# Binder design against a STAS/SEC14 domain-containing protein

The target was a STAS/SEC14 domain-containing protein from Gammaproteobacteria.

Target sequence: MAIEFGLEEASNIFLINVSKKLGIEELIHAQGKCESTIKAVGNIKILIVLSDFQGWEKAQGWEDISFAEKNDAYIDKIAIVGDKERWEDLIHAFTTKGLRPVPIEFFGETEISAARGWLVDGDKDKDATKY

Starting minibinder: KLVKKIKELFELIKKSKDPKLKKVIKELKQLVIDIPSDGDDDEKINEKFEKLMKKVEKYQKEKFQ

In silico complex, binder last:
Amino acid sequence: MAIEFGLEEASNIFLINVSKKLGIEELIHAQGKCESTIKAVGNIKILIVLSDFQGWEKAQGWEDISFAEKNDAYIDKIAIVGDKERWEDLIHAFTTKGLRPVPIEFFGETEISAARGWLVDGDKDKDATKY
Amino acid sequence: KLVKKIKELFELIKKSKDPKLKKVIKELKQLVIDIPSDGDDDEKINEKFEKLMKKVEKYQKEKFQ
């Protein structure tokens, strides 16, 4: 299975694990679950972990940007973890970093703790505000 | 090498911030997904890249008419 996902409720991080090749139907399914999560809990952060990432399966539909257009207002940050030398530039082009209001940053394979820290940086005691 | 050219094209698109380039952005995304799969056939991917560059040049020319 090339993709797994779930919500980490304490921080509202929607975690996406991608292994090997990413397929278009898997992406569409994860995007649908992401939308459902936003409706259920409000704004989220997204953490994408690329494990032995081998790129994208050939398909039509990869050019679709409608998910980002619809949902970026509800996504605080996107962090991507993977082989930085091989994938960073291609992933930033694919995700259209800098053309979206969502901050998007790429972290190396050993930097997942830094990625998680960056995702929650700027959360000004949301639990304290709630209380 | 081609990844560097793609990065440069993407930076050019970002700098322009022209909404008419949305179609070019979509085509760039499709090109990106082909590189890992076809990576040992630079000529075919380069042909796709050059067509995309020509589209960017055409849009920029039309913007300044």

All structures and binding outcomes here were predicted by computer rather than measured.

## 1. K29R and V32S

In binder helix 2, K29 lay against target E63, I65, F94 and T96 and hydrogen-bonded to the F94 backbone. V32 touched target W56 and L90. Carrying K29R and V32S, the candidate was probably a weaker binder than the parent sequence and was dropped. No reliable pose emerged, though polar serine may have suited those greasy neighbors poorly.

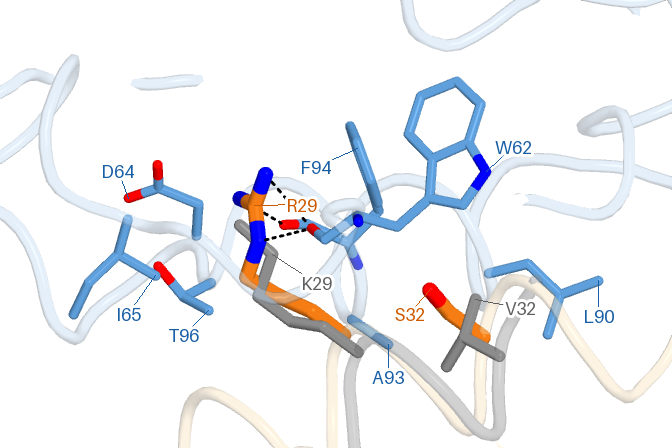
K29R and V32S near target I65, L90 and F94, with old side chains gray, new ones orange and target residues blue. Dashes in these pictures mark polar contacts in a single prediction; a bond that most other predictions lack is treated as absent in the text.

## 2. V32R

V32R alone replaced the valine beside target W56 and L90. This candidate was predicted to bind far more weakly and was discarded. Its placement was uncertain, but a long, charged arginine probably could not fit this hydrophobic spot.

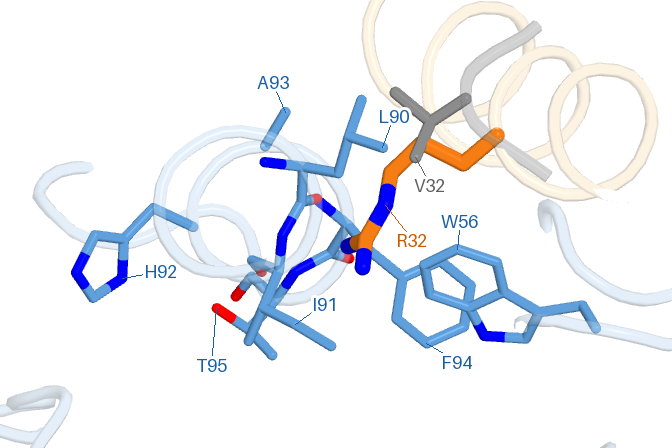
V32R laid onto the earlier design's pose, near target W56, L90 and F94.

## 3. F10I, K14R and V32S

In binder helix 1, F10 touched target H92, A93, T96, K97 and L99, and K14 touched L99. Together with V32S, beside target W56 and L90, F10I and K14R were expected to lower affinity and were not kept. Without a dependable pose the cause stayed open, although V32S had now appeared in two losing candidates.

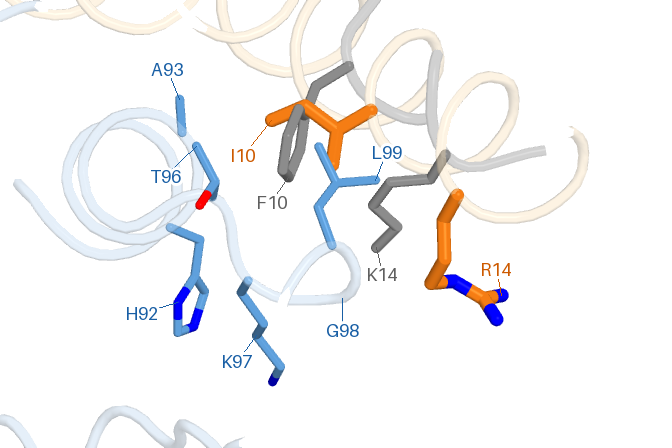
F10I and K14R near target H92, K97 and L99.

## 4. I25V, I33V and S37Q

Along binder helix 2, I25 touched target L99, I33 sat against W56, W62 and F94, and S37 grazed K58. The sequence containing I25V, I33V and S37Q bound more tightly in the model and became the parent sequence.

V25 touched target T96 and L99, V33 kept the aromatic contacts, and Q37 brushed Q54, R86 and W87. Binder I6 reached target L90, and binder Q30 hydrogen-bonded to the backbone of target A59 and W62. The smaller valines may have let the helix settle closer, though no change was tested alone.

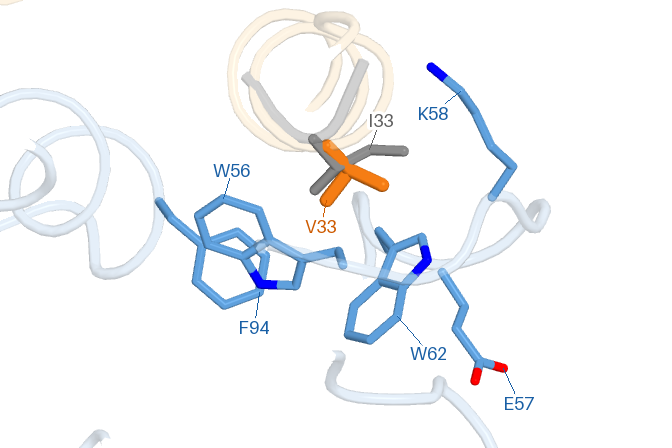
I33V beside target W56, W62 and F94.

## 5. I6P, K14L and I35R

Binder I6 touched target L90, K14 touched L99, and I35 only skimmed K58 and L90. With I6P, K14L and I35R, the candidate was probably a much weaker binder and was rejected. It could not be placed reliably. Proline may have disrupted helix 1, and arginine may have been unwelcome near target L90 and positively charged K58.

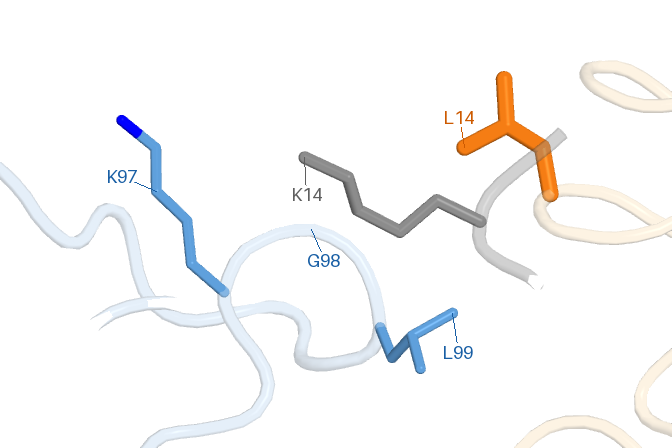
K14L laid onto the earlier design's pose, near target K97, G98 and L99.

## 6. K14E and I35F

K14E reversed the binder's charge beside target L99, and I35F enlarged a residue in faint contact with target K58 and L90. Predicted binding was weaker, so the parent sequence stayed.

E14 touched target G98 and L99, F35 rested on L90, and binder K17 hydrogen-bonded to the G98 backbone. However, binder K7 lost its salt bridge to target D89, which may have outweighed those gains.

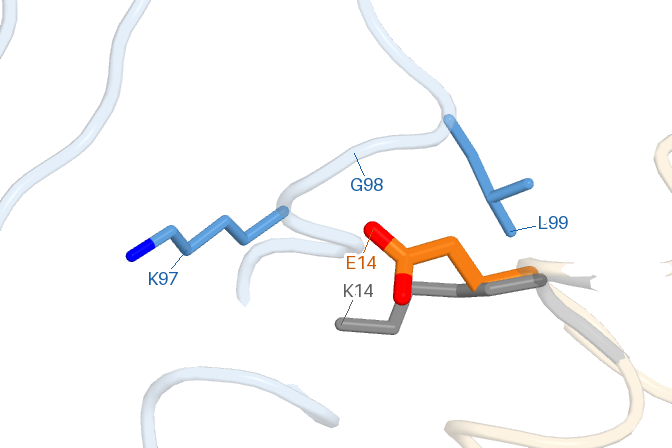
K14E beside target K97, G98 and L99.

## 7. K1S

K1, at the binder's N-terminus, had no lasting contact with the target. K1S was expected to raise affinity and was carried forward. S1 made no steady contact either, so the interface did not explain the gain. Serine can cap the start of a helix, which might have helped.

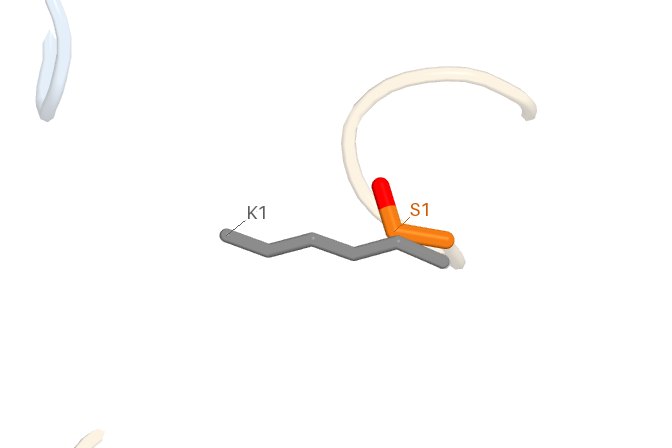
K1S, with no target residue close enough to be drawn.

## 8. F10H, V32A and P36A

Binder F10 lay against target H92, A93, T96, K97 and L99, and V32 against W56 and L90. P36, in helix 2, had no steady contact in this parent sequence. The sequence containing F10H, V32A and P36A was predicted to bind more tightly and was adopted.

H10 kept target H92, K97 and L99 and hydrogen-bonded to the K97 backbone, which phenylalanine's ring cannot do. A32 touched target L90, A93 and F94, and A36 met W56 and W87. Binder I6 and L28 reached target A93 and binder I13 reached L99, while binder Q30 lost its bond to target A59. Small, helix-favoring alanines plausibly allowed a snugger fit, but the three changes shared the credit.

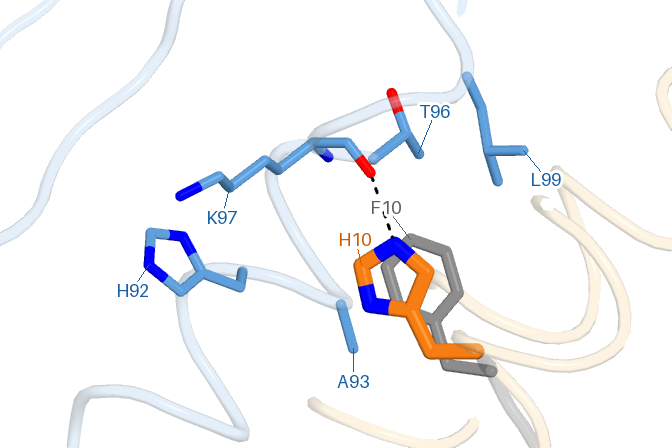
F10H among target H92, A93, T96, K97 and L99.

## 9. I13L and K29M

Binder I13, in helix 1, touched target L99. K29 lay across target E63, I65, F94 and T96, bonded to the F94 backbone. Carrying I13L and K29M, the candidate was probably a stronger binder and became the parent sequence.

L13 still touched target L99, and M29 kept lysine's packing partners without the hydrogen bond. Binder V3 gained target D89, while binder I6 and A32 lost target A93 and F94, respectively. Leucine's helix preference or methionine's uncharged chain may have helped.

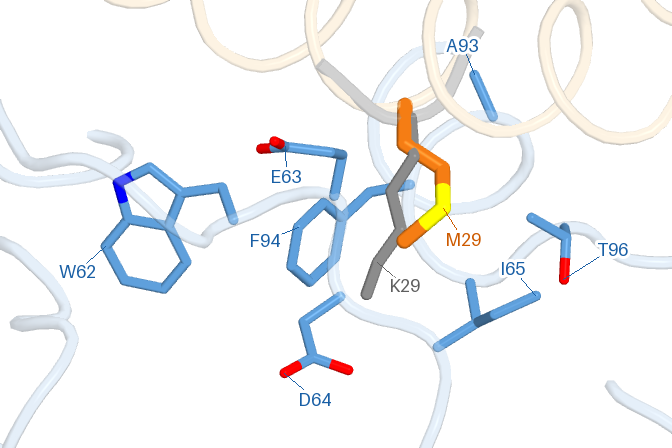
K29M near target E63, I65, F94 and T96.

## 10. D38P, E43K and Q65N

Binder D38, in helix 2, formed a salt bridge with target K58, while E43 in helix 3 and the terminal Q65 had no steady contacts. With D38P, E43K and Q65N, modelled binding weakened, and the changes were dropped.

None of the new residues engaged the target. The salt bridge was gone, and binder Q37 lost target K58 and its bond to the E57 backbone. Proline may have both removed a useful charge and distorted its neighbor.

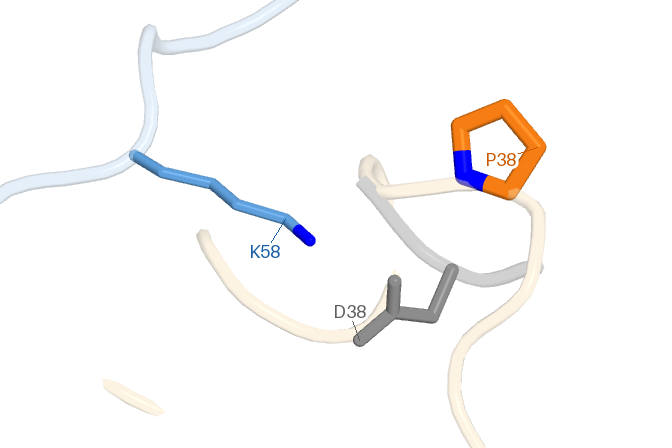
D38P near target K58.

## 11. Q30A and Q60I

Binder Q30 now only brushed target W62 and E63, and Q60 in helix 3 had no regular partner. Q30A and Q60I were expected to leave affinity about the same, and the parent sequence stayed. Neither new residue made steady contact, suggesting that both positions were peripheral.

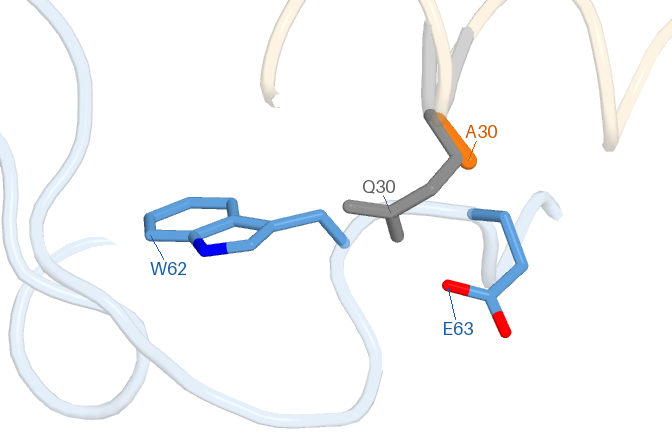
Q30A near target W62 and E63.

## 12. K14Q and L28K

Binder K14 touched target G98 and L99, and L28 in helix 2 touched A93. The sequence containing K14Q and L28K bound more loosely in the model and was set aside.

Both new residues kept those contacts and added backbone hydrogen bonds, Q14 to target K97 and K28 to target A93. Yet binder K7 and D38 lost their salt bridges, and A32 left target L90. A charge beside the nonpolar A93 may have unsettled the wider interface.

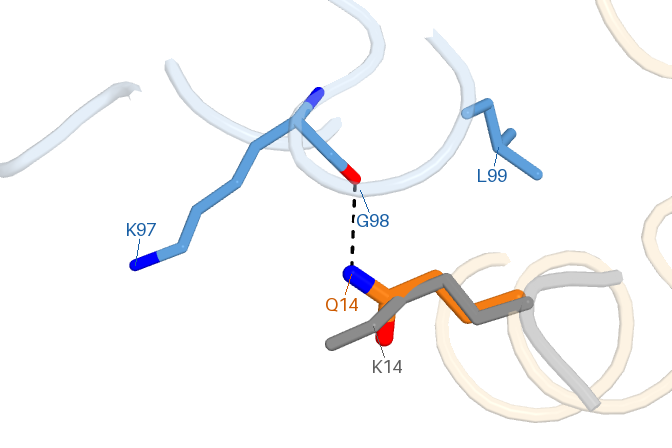
K14Q beside target K97, G98 and L99.

## 13. G39D, E57R and F64A

Binder G39, in the loop after helix 2, and E57 and F64, in helix 3, had no persistent target contacts. Carrying G39D, E57R and F64A, the candidate probably bound much like the parent sequence, which was retained.

D39 took over the salt bridge to target K58 from binder D38, while R57 and A64 stayed unengaged. Binder K7 lost its bridge, but I6 and A32 gained hydrophobic contacts, so the trades may have cancelled.

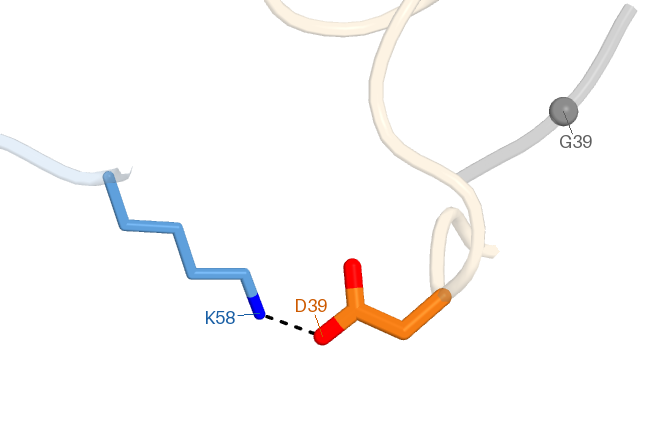
G39D near target K58, with the old binder laid onto the new pose.

## 14. K7Q, H10F and D38I

Binder K7 and D38 formed salt bridges with target D89 and K58, respectively, and H10 bonded to the target K97 backbone. With K7Q, H10F and D38I, predicted binding was far weaker, and the candidate was rejected.

Q7 merely grazed target D89 and H92, F10 lay on A93, T96 and L99 without the hydrogen bond, and I38 had no steady partner. Losing these polar anchors together was the likely cause.

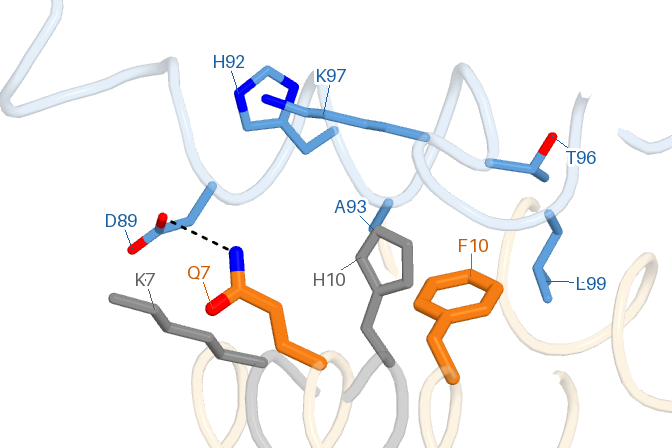
H10F and K7Q near target D89, H92, K97 and L99.

## 15. M29K, Q37S and K55I

Binder M29 touched target E63, I65, F94 and T96. Q37 now bonded to the backbone of target W56 and E57 and touched K58, while K55 in helix 3 had no steady contact. M29K, Q37S and K55I were expected to leave affinity roughly intact and were not adopted.

K29 regained its bond to the target F94 backbone, S37 and I55 were unengaged, and binder D38 lost its salt bridge. New packing by binder I6 and A32 may have compensated. Neither M29 nor Q37 appeared essential.

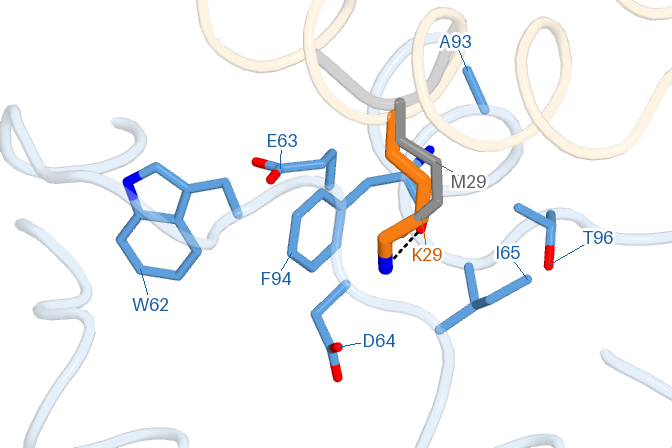
M29K near target E63, I65, F94 and T96.

## 16. M29F, Q30K and Q37E

Binder M29 spanned target E63, I65, F94 and T96, Q30 skimmed W62 and E63, and Q37 held the W56 and E57 backbone. The sequence containing M29F, Q30K and Q37E was predicted to bind much more loosely and was discarded.

The binder shifted. F29 moved onto target W56, W62, A93 and F94, K30 touched Q60, W62 and E63, and E37 paired with K21. Binder L13 lost target L99, and binder K22 lost its salt bridge to target E69. The rigid ring may have forced this displacement.

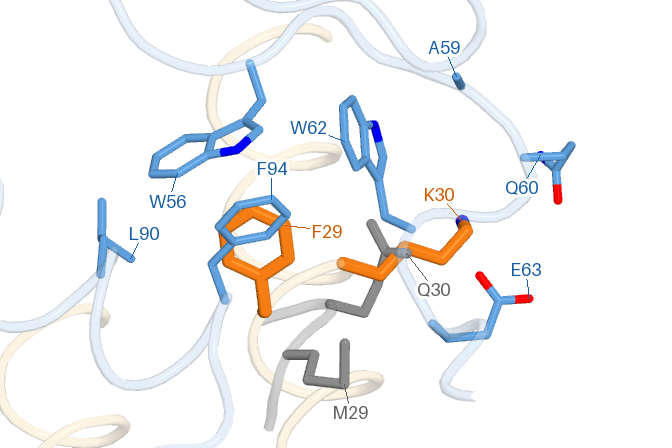
M29F and Q30K near target W56, W62, E63 and F94.

## 17. K14I

Binder K14 rested on target G98 and L99. Carrying K14I alone, the candidate was probably no different in binding, so the parent sequence stayed. I14 kept the same contacts, suggesting that this position did not need a charge.

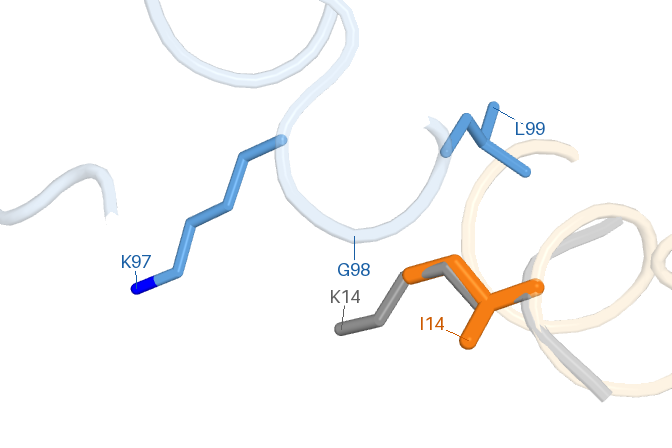
K14I beside target K97, G98 and L99.

## What the predictions favored

Candidate 9 was the best overall, with a confidently modelled interface and far stronger predicted binding than the start. It carried K1S, F10H, I13L, I25V, K29M, V32A, I33V, P36A and S37Q.

Final sequence: SLVKKIKELHELLKKSKDPKLKKVVKELMQLAVDIAQDGDDDEKINEKFEKLMKKVEKYQKEKFQ

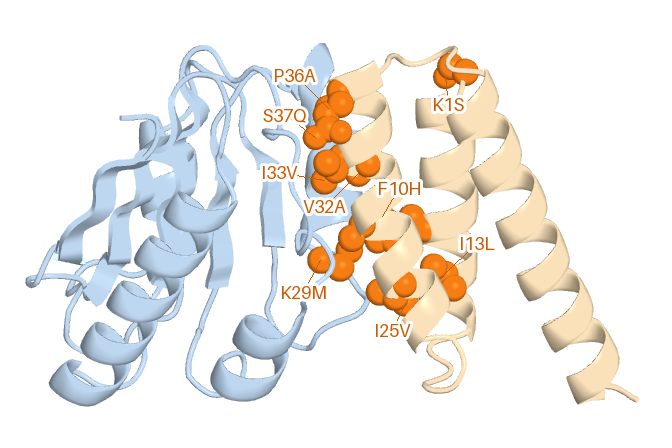
The final complex, with the target pale blue, the binder pale orange and side chains that differ from the start as orange spheres.

Since most changes came in groups, most preferences were inferences. On binder helix 2, the predictions favored compact nonpolar residues: alanines at 32 and 36 and valine at 33 against target W56, W62, W87, L90 and F94, and valine at 25 against T96 and L99. Position 28 suited leucine on target A93, and position 29 a flexible methionine or lysine across I65 and F94. On helix 1, they favored histidine at 10, bonding to the target K97 backbone, and leucine at 13 on target L99.

Around this core, the predictions favored keeping binder K7 opposite target D89, binder K22 opposite target E69, and an aspartate at 38 or 39 near target K58. Above all they disfavored arginine at 32. Serine at 32, lysine at 28, phenylalanine at 29, arginine or phenylalanine at 35, proline at 6 or 38, and the joint removal of K7, H10 and D38 also accompanied weaker predicted binding.